A tryptophan on one of the target's strands was the landmark of this site, with a tyrosine and a valine nearby and charged residues on the surrounding loops. The target was a DUF3304 domain-containing protein from Burkholderia, and the binder was an 87-residue minibinder. All structures and outcomes here were computed, with each effect on binding judged from a predicted complex and none measured.

Target sequence: MTFTQFRCLVLTTGFSVFALAACASPDSASDDPSVGGSPALSMVPANHTDRYTVGIYVDKYWAGGVNPQAGGTKSTCCFPGMKDWSKPVTVTWVWGTEEDPATKAITMPRERHSVQVNFPAGGPHRDLDWHKSDTYLCVILRDINTAELAFSPTGSGCMSK

Starting binder: MLKVPIKFSFITKKQIKKLEDFFKKNDVKFKREKLKLLPPSKKSKGRKTYEVEYSIIFKDDKAYKDFLDFDFENQLDAEPGQIEELN

In silico complex, binder last:
């Protein structure tokens, strides 16, 4: 008796595997984001400084790199989410070396920064309309020494933060 | 030194040549790891376009910055992967 095991159904043959029968149509599950969890987020850097980056990380997860005064365009999948969004993570980033174009003298050294950063309270917003759901983790370089994290339903929204 | 895996999508053969000429002119060590012709799509705009992956070694941060400027000026939309820093 395989009916409960199978369903559905491939039916066939005289017997209704082709079935017709009987299987009820499989229920189409929608991709409903309304049920909470800690879904994975695409990471989008946003750089509000005049320095370029060599790399950006949230904990061990590579978040990409970003040019001066740029961001909100490319994303990196994925930060796996948090069981508890009240816990901080470490944001690490590296400013690249800059030189005077005429003299080749180093004007800004390579600098590695690593800070503990909190997420916005409550974690990413979930909505039945996925366009309103926070699916991006913004990694915001506010100034040379400061990083922040935010959520956004769009990548471009990360640069506005 | 920075070892960087970089992917480009929807890039034409002309753009690939321009990119590799840039690497050669600037003495950037590179290896093309994959080249895949992409099926036609709206992003290809009627051209033959490819997905290509490179392994690139930049001697220093300036070489990498020069590449980032080249990428921006030529609208190649480079997708750098995780950078390995080599002393």
């Amino acid at each position: 008796m395989t009916f409960t095991q199978f369903r559905c159904l491939v039916l066939t043959t005289g017997f209704s595997v082709f079935a017709l029968a009987a299987c009820a149509s499989p229920d189409s599950a929608s991709d409903d984001p309304s049920v909470g969890g800690s879904p994975a987020l695409s990471m989008v850097p946003a750089n509000h400084t005049d320095r370029y980056t060599v790399g950006i990380y949230v904990d061990k997860y590579w978040a990409g790199g970003v040019n001066p005064q740029a961001g909100g365009t490319k994303s990196t999948c994925c930060f796996p989410g948090m069981k508890d969004w009240s816990k901080p993570v470490t944001v690490t980033w590296v400013w690249g070396t800059e030189e005077d174009p005429a003299t080749k003298a180093i004007t800004m050294p390579r600098e590695r920064h690593s800070v503990q950063v909190n997420f916005p309270a409550g974690g990413p917003h979930r909505d039945l309309d996925w366009h309103k759901s926070d699916t991006y983790l913004c990694v915001i370089l506010r100034d040379i020494n400061t990083a922040e994290l935010a959520f956004s339903p769009t990548g471009s929204g990360c640069m506005s933060k | 030194m920075l070892k960087v895996p970089i992917k480009f999508s929807f890039i034409t053969k002309k753009q690939i040549k321009k990119l590799e000429d840039f690497f050669k002119k600037n003495d950037v060590k590179f290896k093309r790891e994959k080249l895949k012709l992409l099926p036609p799509s709206k992003k290809s705009k009627g051209r033959k376009t490819y997905e290509v992956e490179y392994s690139i070694i930049f001697k220093d941060d300036k070489a990498y910055k020069d590449f980032l400027d080249f990428d921006f000026e030529n609208q190649l939309d480079a997708e750098p992967g995780q950078i390995e820093e080599l002393n």

Each round modified the parent sequence, meaning the best design up to that point, and was compared with it. Substitutions always refer to the binder.

Round 1 tried L2Y in the first strand, where leucine packed against the target's V54. Predicted binding worsened, and the leucine stayed. The tyrosine still lay against V54, and the binder's D61 picked up a contact with the target's G96, so the contacts did not explain the decline.

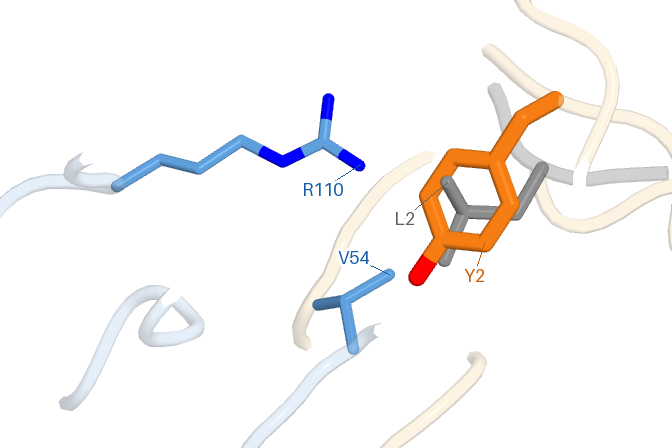
L2Y beside V54 and R110, with the old side chain in gray, the new one in orange and target residues in blue. Here and below, any dashes link polar atoms that lie close in one sampled model; the discussion ignores those that don't recur across predictions.

Round 2 made K62M in the second helix, where lysine only grazed the target's Y52 and E99. The K62M form was predicted to perform better than the parent sequence and was carried forward. Methionine packed against the target's E98 and E99. Lysine might seem the natural partner for glutamates, but it had formed no salt bridge with them. A flexible, nonpolar side chain probably settled more easily against their methylene groups.

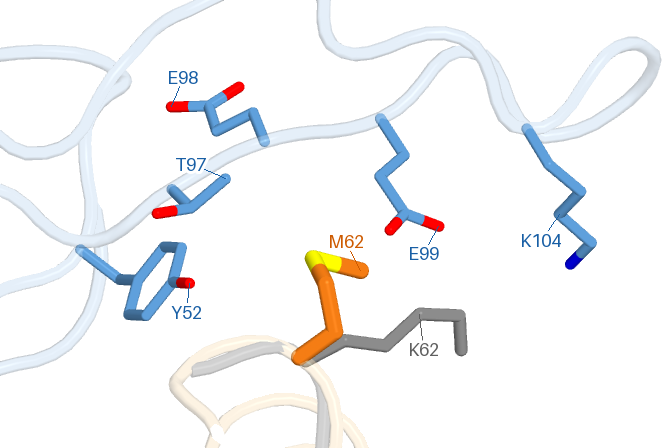
K62M with the target's Y52, T97, E98, E99 and K104.

Round 3 paired L68I in the second helix with P80V in a loop. The leucine brushed the target's Y52 and N67, and the proline brushed its W62. Together the substitutions had a neutral influence on modelled binding, and neither was kept. I68 retained only a faint contact with N67, while the backbone of V80 hydrogen-bonded to W62. Either both changes mattered little or their effects cancelled.

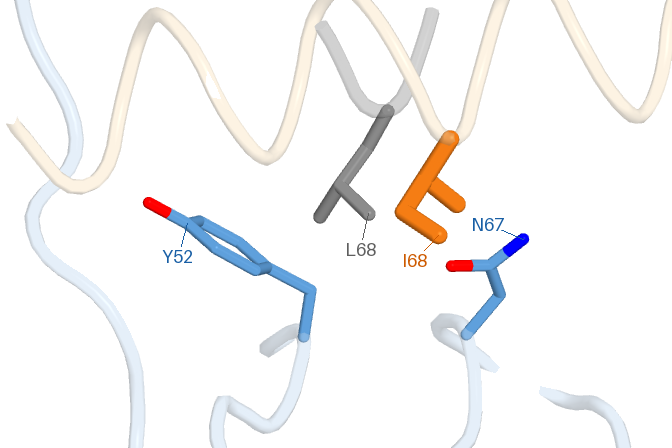
L68I near the target's Y52 and N67.

Round 4 introduced I83E at a loop position that packed against the target's V54 and W62. This variant was dropped, with far worse predicted binding. It had no reliable pose from which to read new contacts. The likely problem was placing a carboxylate, which is costly to strip of water, against a valine and an indole ring.

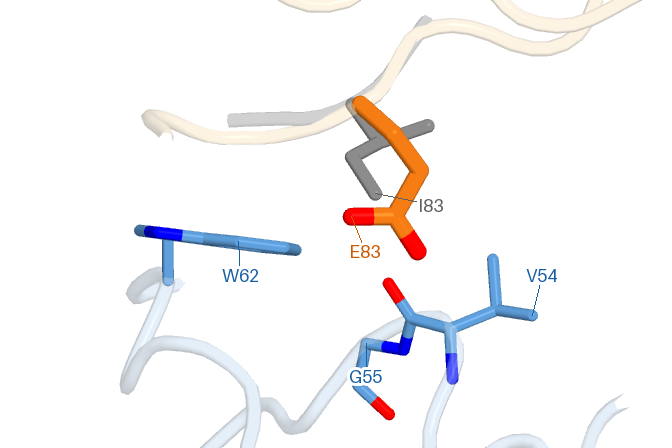
I83E overlaid on the parent pose, with the target's V54, G55 and W62.

Round 5 examined K65W with L68N, both in the second helix. K65 rested on the target's Y52, and L68 lightly touched Y52 and N67. Computed binding was greatly diminished, so the parent sequence stood. The variant could not be placed on the target with confidence. Tryptophan may have been too bulky, or asparagine may have weakened the helix, but the pair could not be separated.

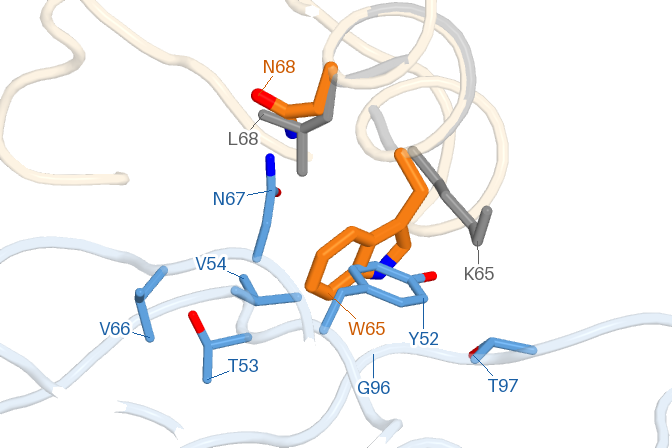
K65W and L68N overlaid on the parent pose, near target residues including Y52, T53, V54 and N67.

Round 6 tried I83Y, again replacing the isoleucine that lay against the target's V54 and W62. This variant was predicted to bind more tightly and became the parent sequence. Tyrosine kept the same partners, and its broad ring probably covered them more fully. Taken with the glutamate result, that suggested a patch suited to a large, uncharged side chain.

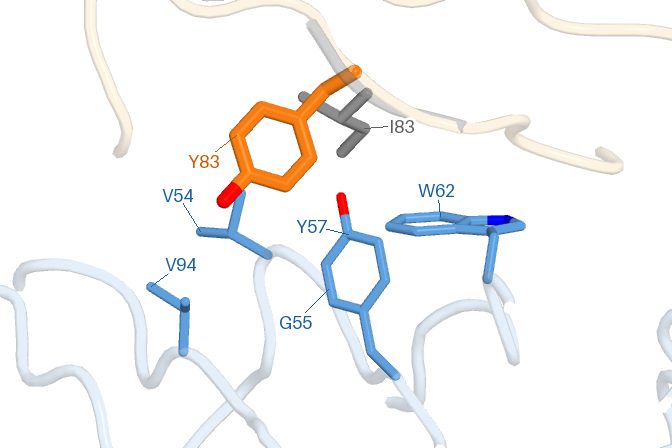
I83Y among the target's V54, G55, Y57, W62 and V94.

Round 7 made P80S at the loop proline that skimmed the target's W62. Modelled binding worsened, and proline was retained. The backbone of S80 hydrogen-bonded to W62, and the binder's D61 gained packing against the target's Y52, so the contacts did not account for the loss. Serine may have loosened a loop that proline, and perhaps the branched valine tried earlier, held more firmly.

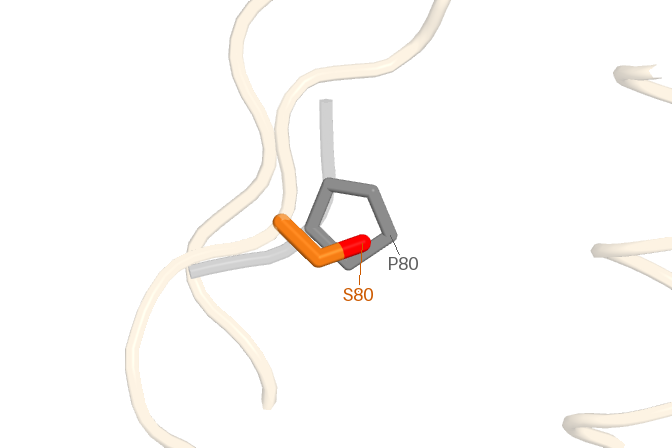
Close-up of P80S, with no target residue near enough to be drawn.

Round 8 shortened a loop residue with Q82N. The glutamine hydrogen-bonded to the target's Y57 and packed against Y57 and W62. The Q82N form performed on a par with the parent sequence in the prediction and was not adopted in this round. Asparagine reproduced those contacts, which suggested that the amide could reach its partner with either chain length.

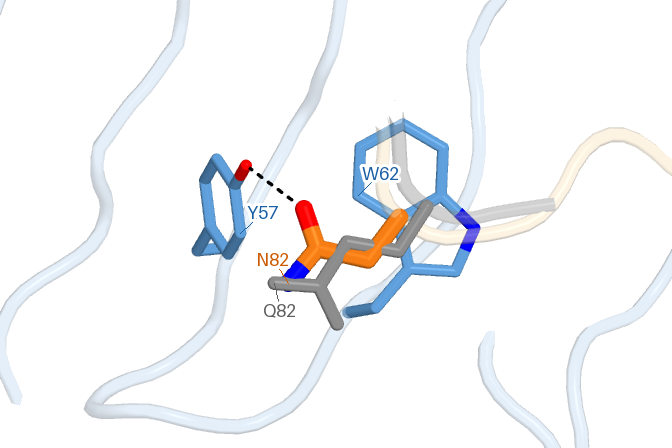
Q82N beside the target's Y57 and W62.

Round 9 combined L68K with Q82N. L68 had only glancing contact with the target's Y52, T53 and N67, while Q82 sat against Y57 and W62 as before. The pair favored predicted binding, and both substitutions entered the parent sequence. K68 hydrogen-bonded to the backbone of T53 and packed against N67, and N82 preserved the glutamine's contacts. The binder's D61 also gained packing against the target's Y52, V54 and G96.

Because Q82N alone had been neutral on the same parent, L68K was the likely source of the gain. Lysine offered reach and a hydrogen-bond donor for a backbone carbonyl, which neither leucine nor isoleucine could supply.

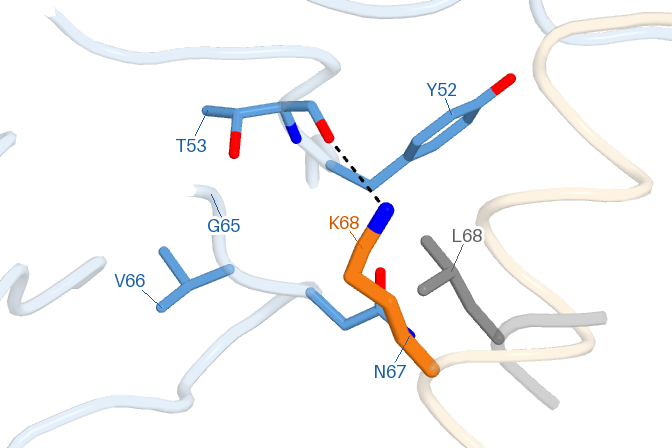
L68K with the target's Y52, T53, G65, V66 and N67.

Round 10 tried K65M. By then K65 packed against the target's Y52 and P68, and its backbone hydrogen-bonded to N67. The variant was dropped, as its predicted binding was far worse, and no trustworthy pose emerged. Methionine resembles lysine in length and flexibility, so the charged tip may have mattered. The lysine's contacts, which included no salt bridge, did not show why.

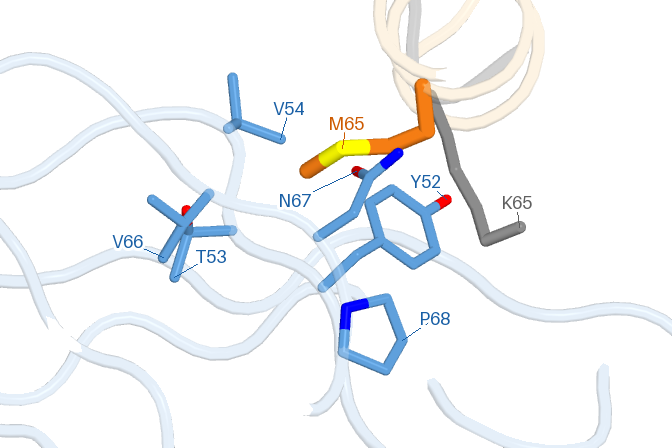
K65M overlaid on the parent pose, near target residues including Y52, N67 and P68.

Round 11 examined Y64W with K68I in the second helix. Y64 packed against the target's V54, and K68 engaged the T53 backbone and N67. Modelled binding was sharply diminished, with no dependable pose, and both were rejected. Isoleucine could not make the lysine's side-chain hydrogen bond, and tryptophan may have crowded V54. Isoleucine had been tolerated in round 3, though in a different background, so the share of each substitution remained uncertain.

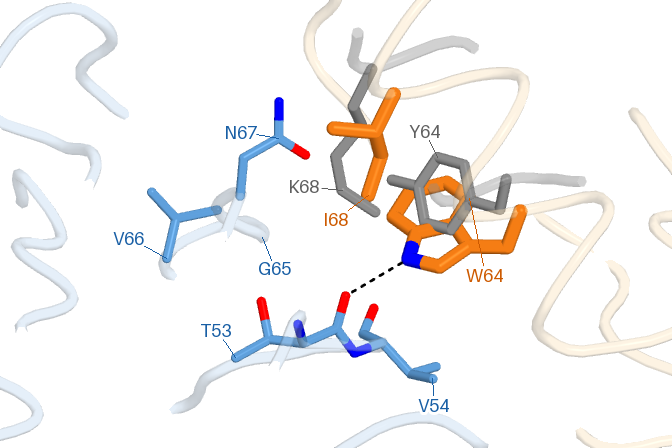
K68I and Y64W with the target's T53, V54, G65, V66 and N67.

Round 12 brought together K65D and the loop substitution A78V. K65 contacted the target's Y52, N67 and P68, and the backbone of A78 hydrogen-bonded to its K74. The variant was expected to bind far less tightly than the parent sequence and was discarded. Its placement on the target was unresolved. Aspartate reversed the charge and removed most of the chain that lay on Y52, a plausible cause given the other results at position 65, although A78V could also have contributed.

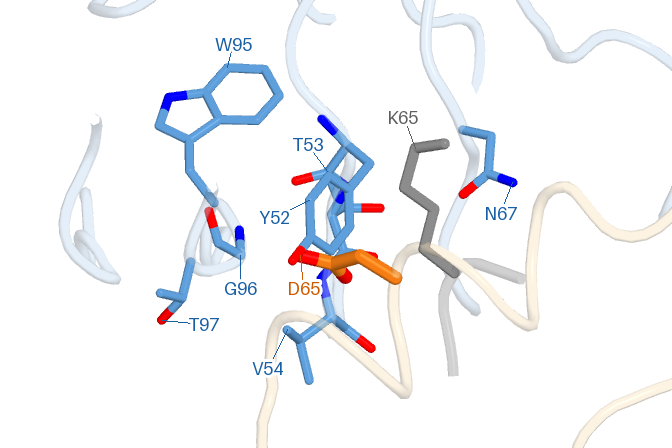
K65D overlaid on the parent pose, near target residues including Y52, T53, V54 and N67.

Round 13 paired L2D with M62K. L2 lay against the target's V54, while M62 packed against E98 and E99 and made a backbone hydrogen bond to Y52. Predicted binding worsened greatly, leaving the parent sequence unchanged, and no convincing complex was found. M62K undid an earlier gain, and L2D put a charge at a hydrophobic contact. The starting binder had found a pose with K62, which cast suspicion on L2D without isolating it.

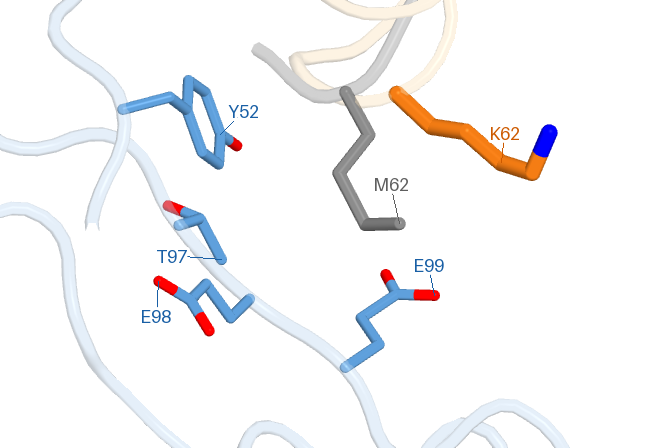
M62K overlaid on the parent pose, with the target's Y52, T97, E98 and E99.

Round 14 made D69E in the second helix and D77Q in a loop. D69 hydrogen-bonded to the target's N67, and D77 formed a salt bridge with its K74. This form performed far worse than the parent sequence in the model and was set aside. The pose shifted, E69 had no stable target contact, and Q77 only grazed K74. The backbone hydrogen bonds from the binder's M62 to Y52 and from its K65 to N67 also disappeared. The extra length at 69, the lost charge at 77, or both may have unseated the helix.

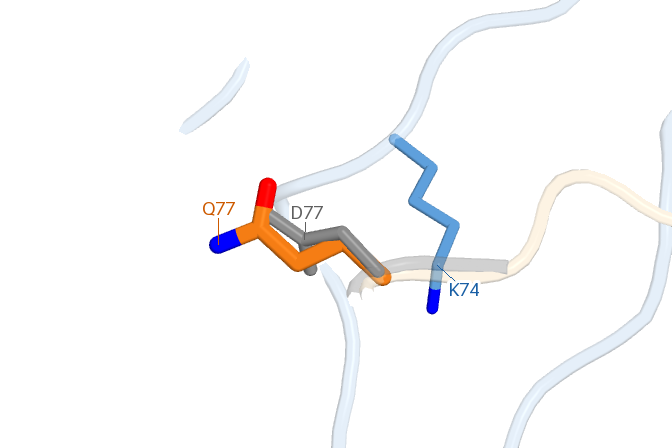
D77Q near the target's K74, with the parent binder overlaid on the variant's pose.

Round 15 tried D61N in the second helix. The aspartate packed against the target's Y52, V54, G96 and T97, hydrogen-bonded to the side chain and backbone of T97, and formed a salt bridge with R110. The substitution strongly disfavored predicted binding and was not kept. No credible pose remained. Asparagine is nearly the same size, so the likely causes were the loss of charge opposite R110 and the replacement of an acceptor oxygen with a donor group near T97.

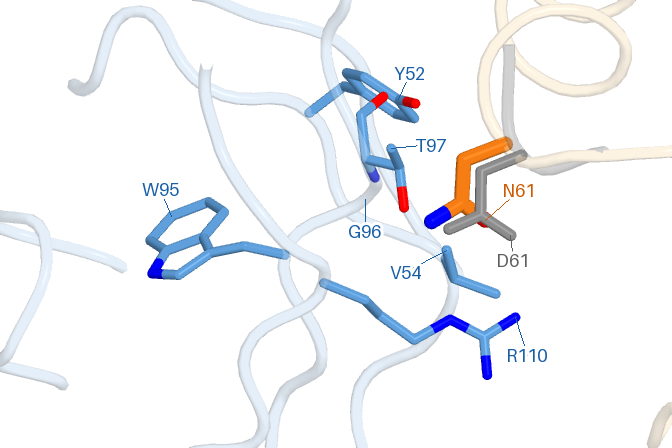
D61N overlaid on the parent pose, near target residues including Y52, T97 and R110.

The best design overall came from round 9 and carried K62M, L68K, Q82N and I83Y. It was predicted to bind far better than the starting binder, with a confidently modelled interface.

Final binder: MLKVPIKFSFITKKQIKKLEDFFKKNDVKFKREKLKLLPPSKKSKGRKTYEVEYSIIFKDDMAYKDFKDFDFENQLDAEPGNYEELN

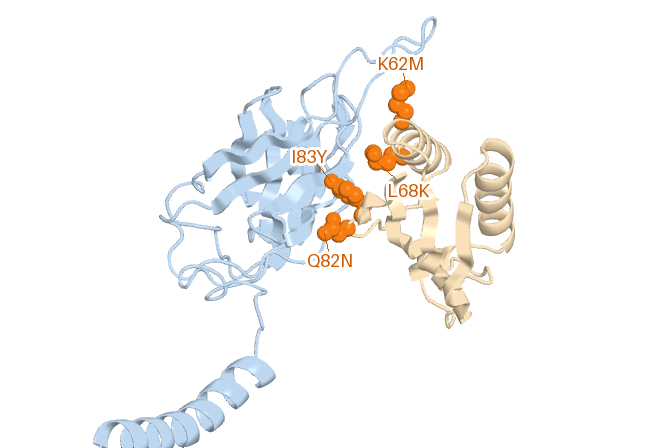
The whole final complex, with the target in pale blue, the binder in pale orange and side chains that differ from the start as orange spheres.

Against this target, the predictions favored hydrophobic cover for V54 and W62. Tyrosine was the best residue tried at binder position 83, supported by L2 and Y64 against V54. Either glutamine or asparagine at 82 served the target's Y57, and proline was preferred to serine at 80.

Along the second helix, the predictions favored aspartate at 61 for the target's T97 and R110, methionine at 62 against E98 and E99, lysine at 65 against Y52 and P68, and lysine at 68 to reach the T53 backbone. Other binder acids completed the modelled interface, with D69 at N67, D71 and D77 at K74, and E85 at R110, though none was tested alone. The binder's D60 sat close to the like-charged E99 of the target, a possible liability that went unexplored.

The predictions argued against putting acids on the hydrophobic patch, enlarging L2 to tyrosine, replacing K65, neutralizing D61, or changing D69 and D77 together. Even substitutions as conservative in shape as D61N and K65M were predicted to be very costly.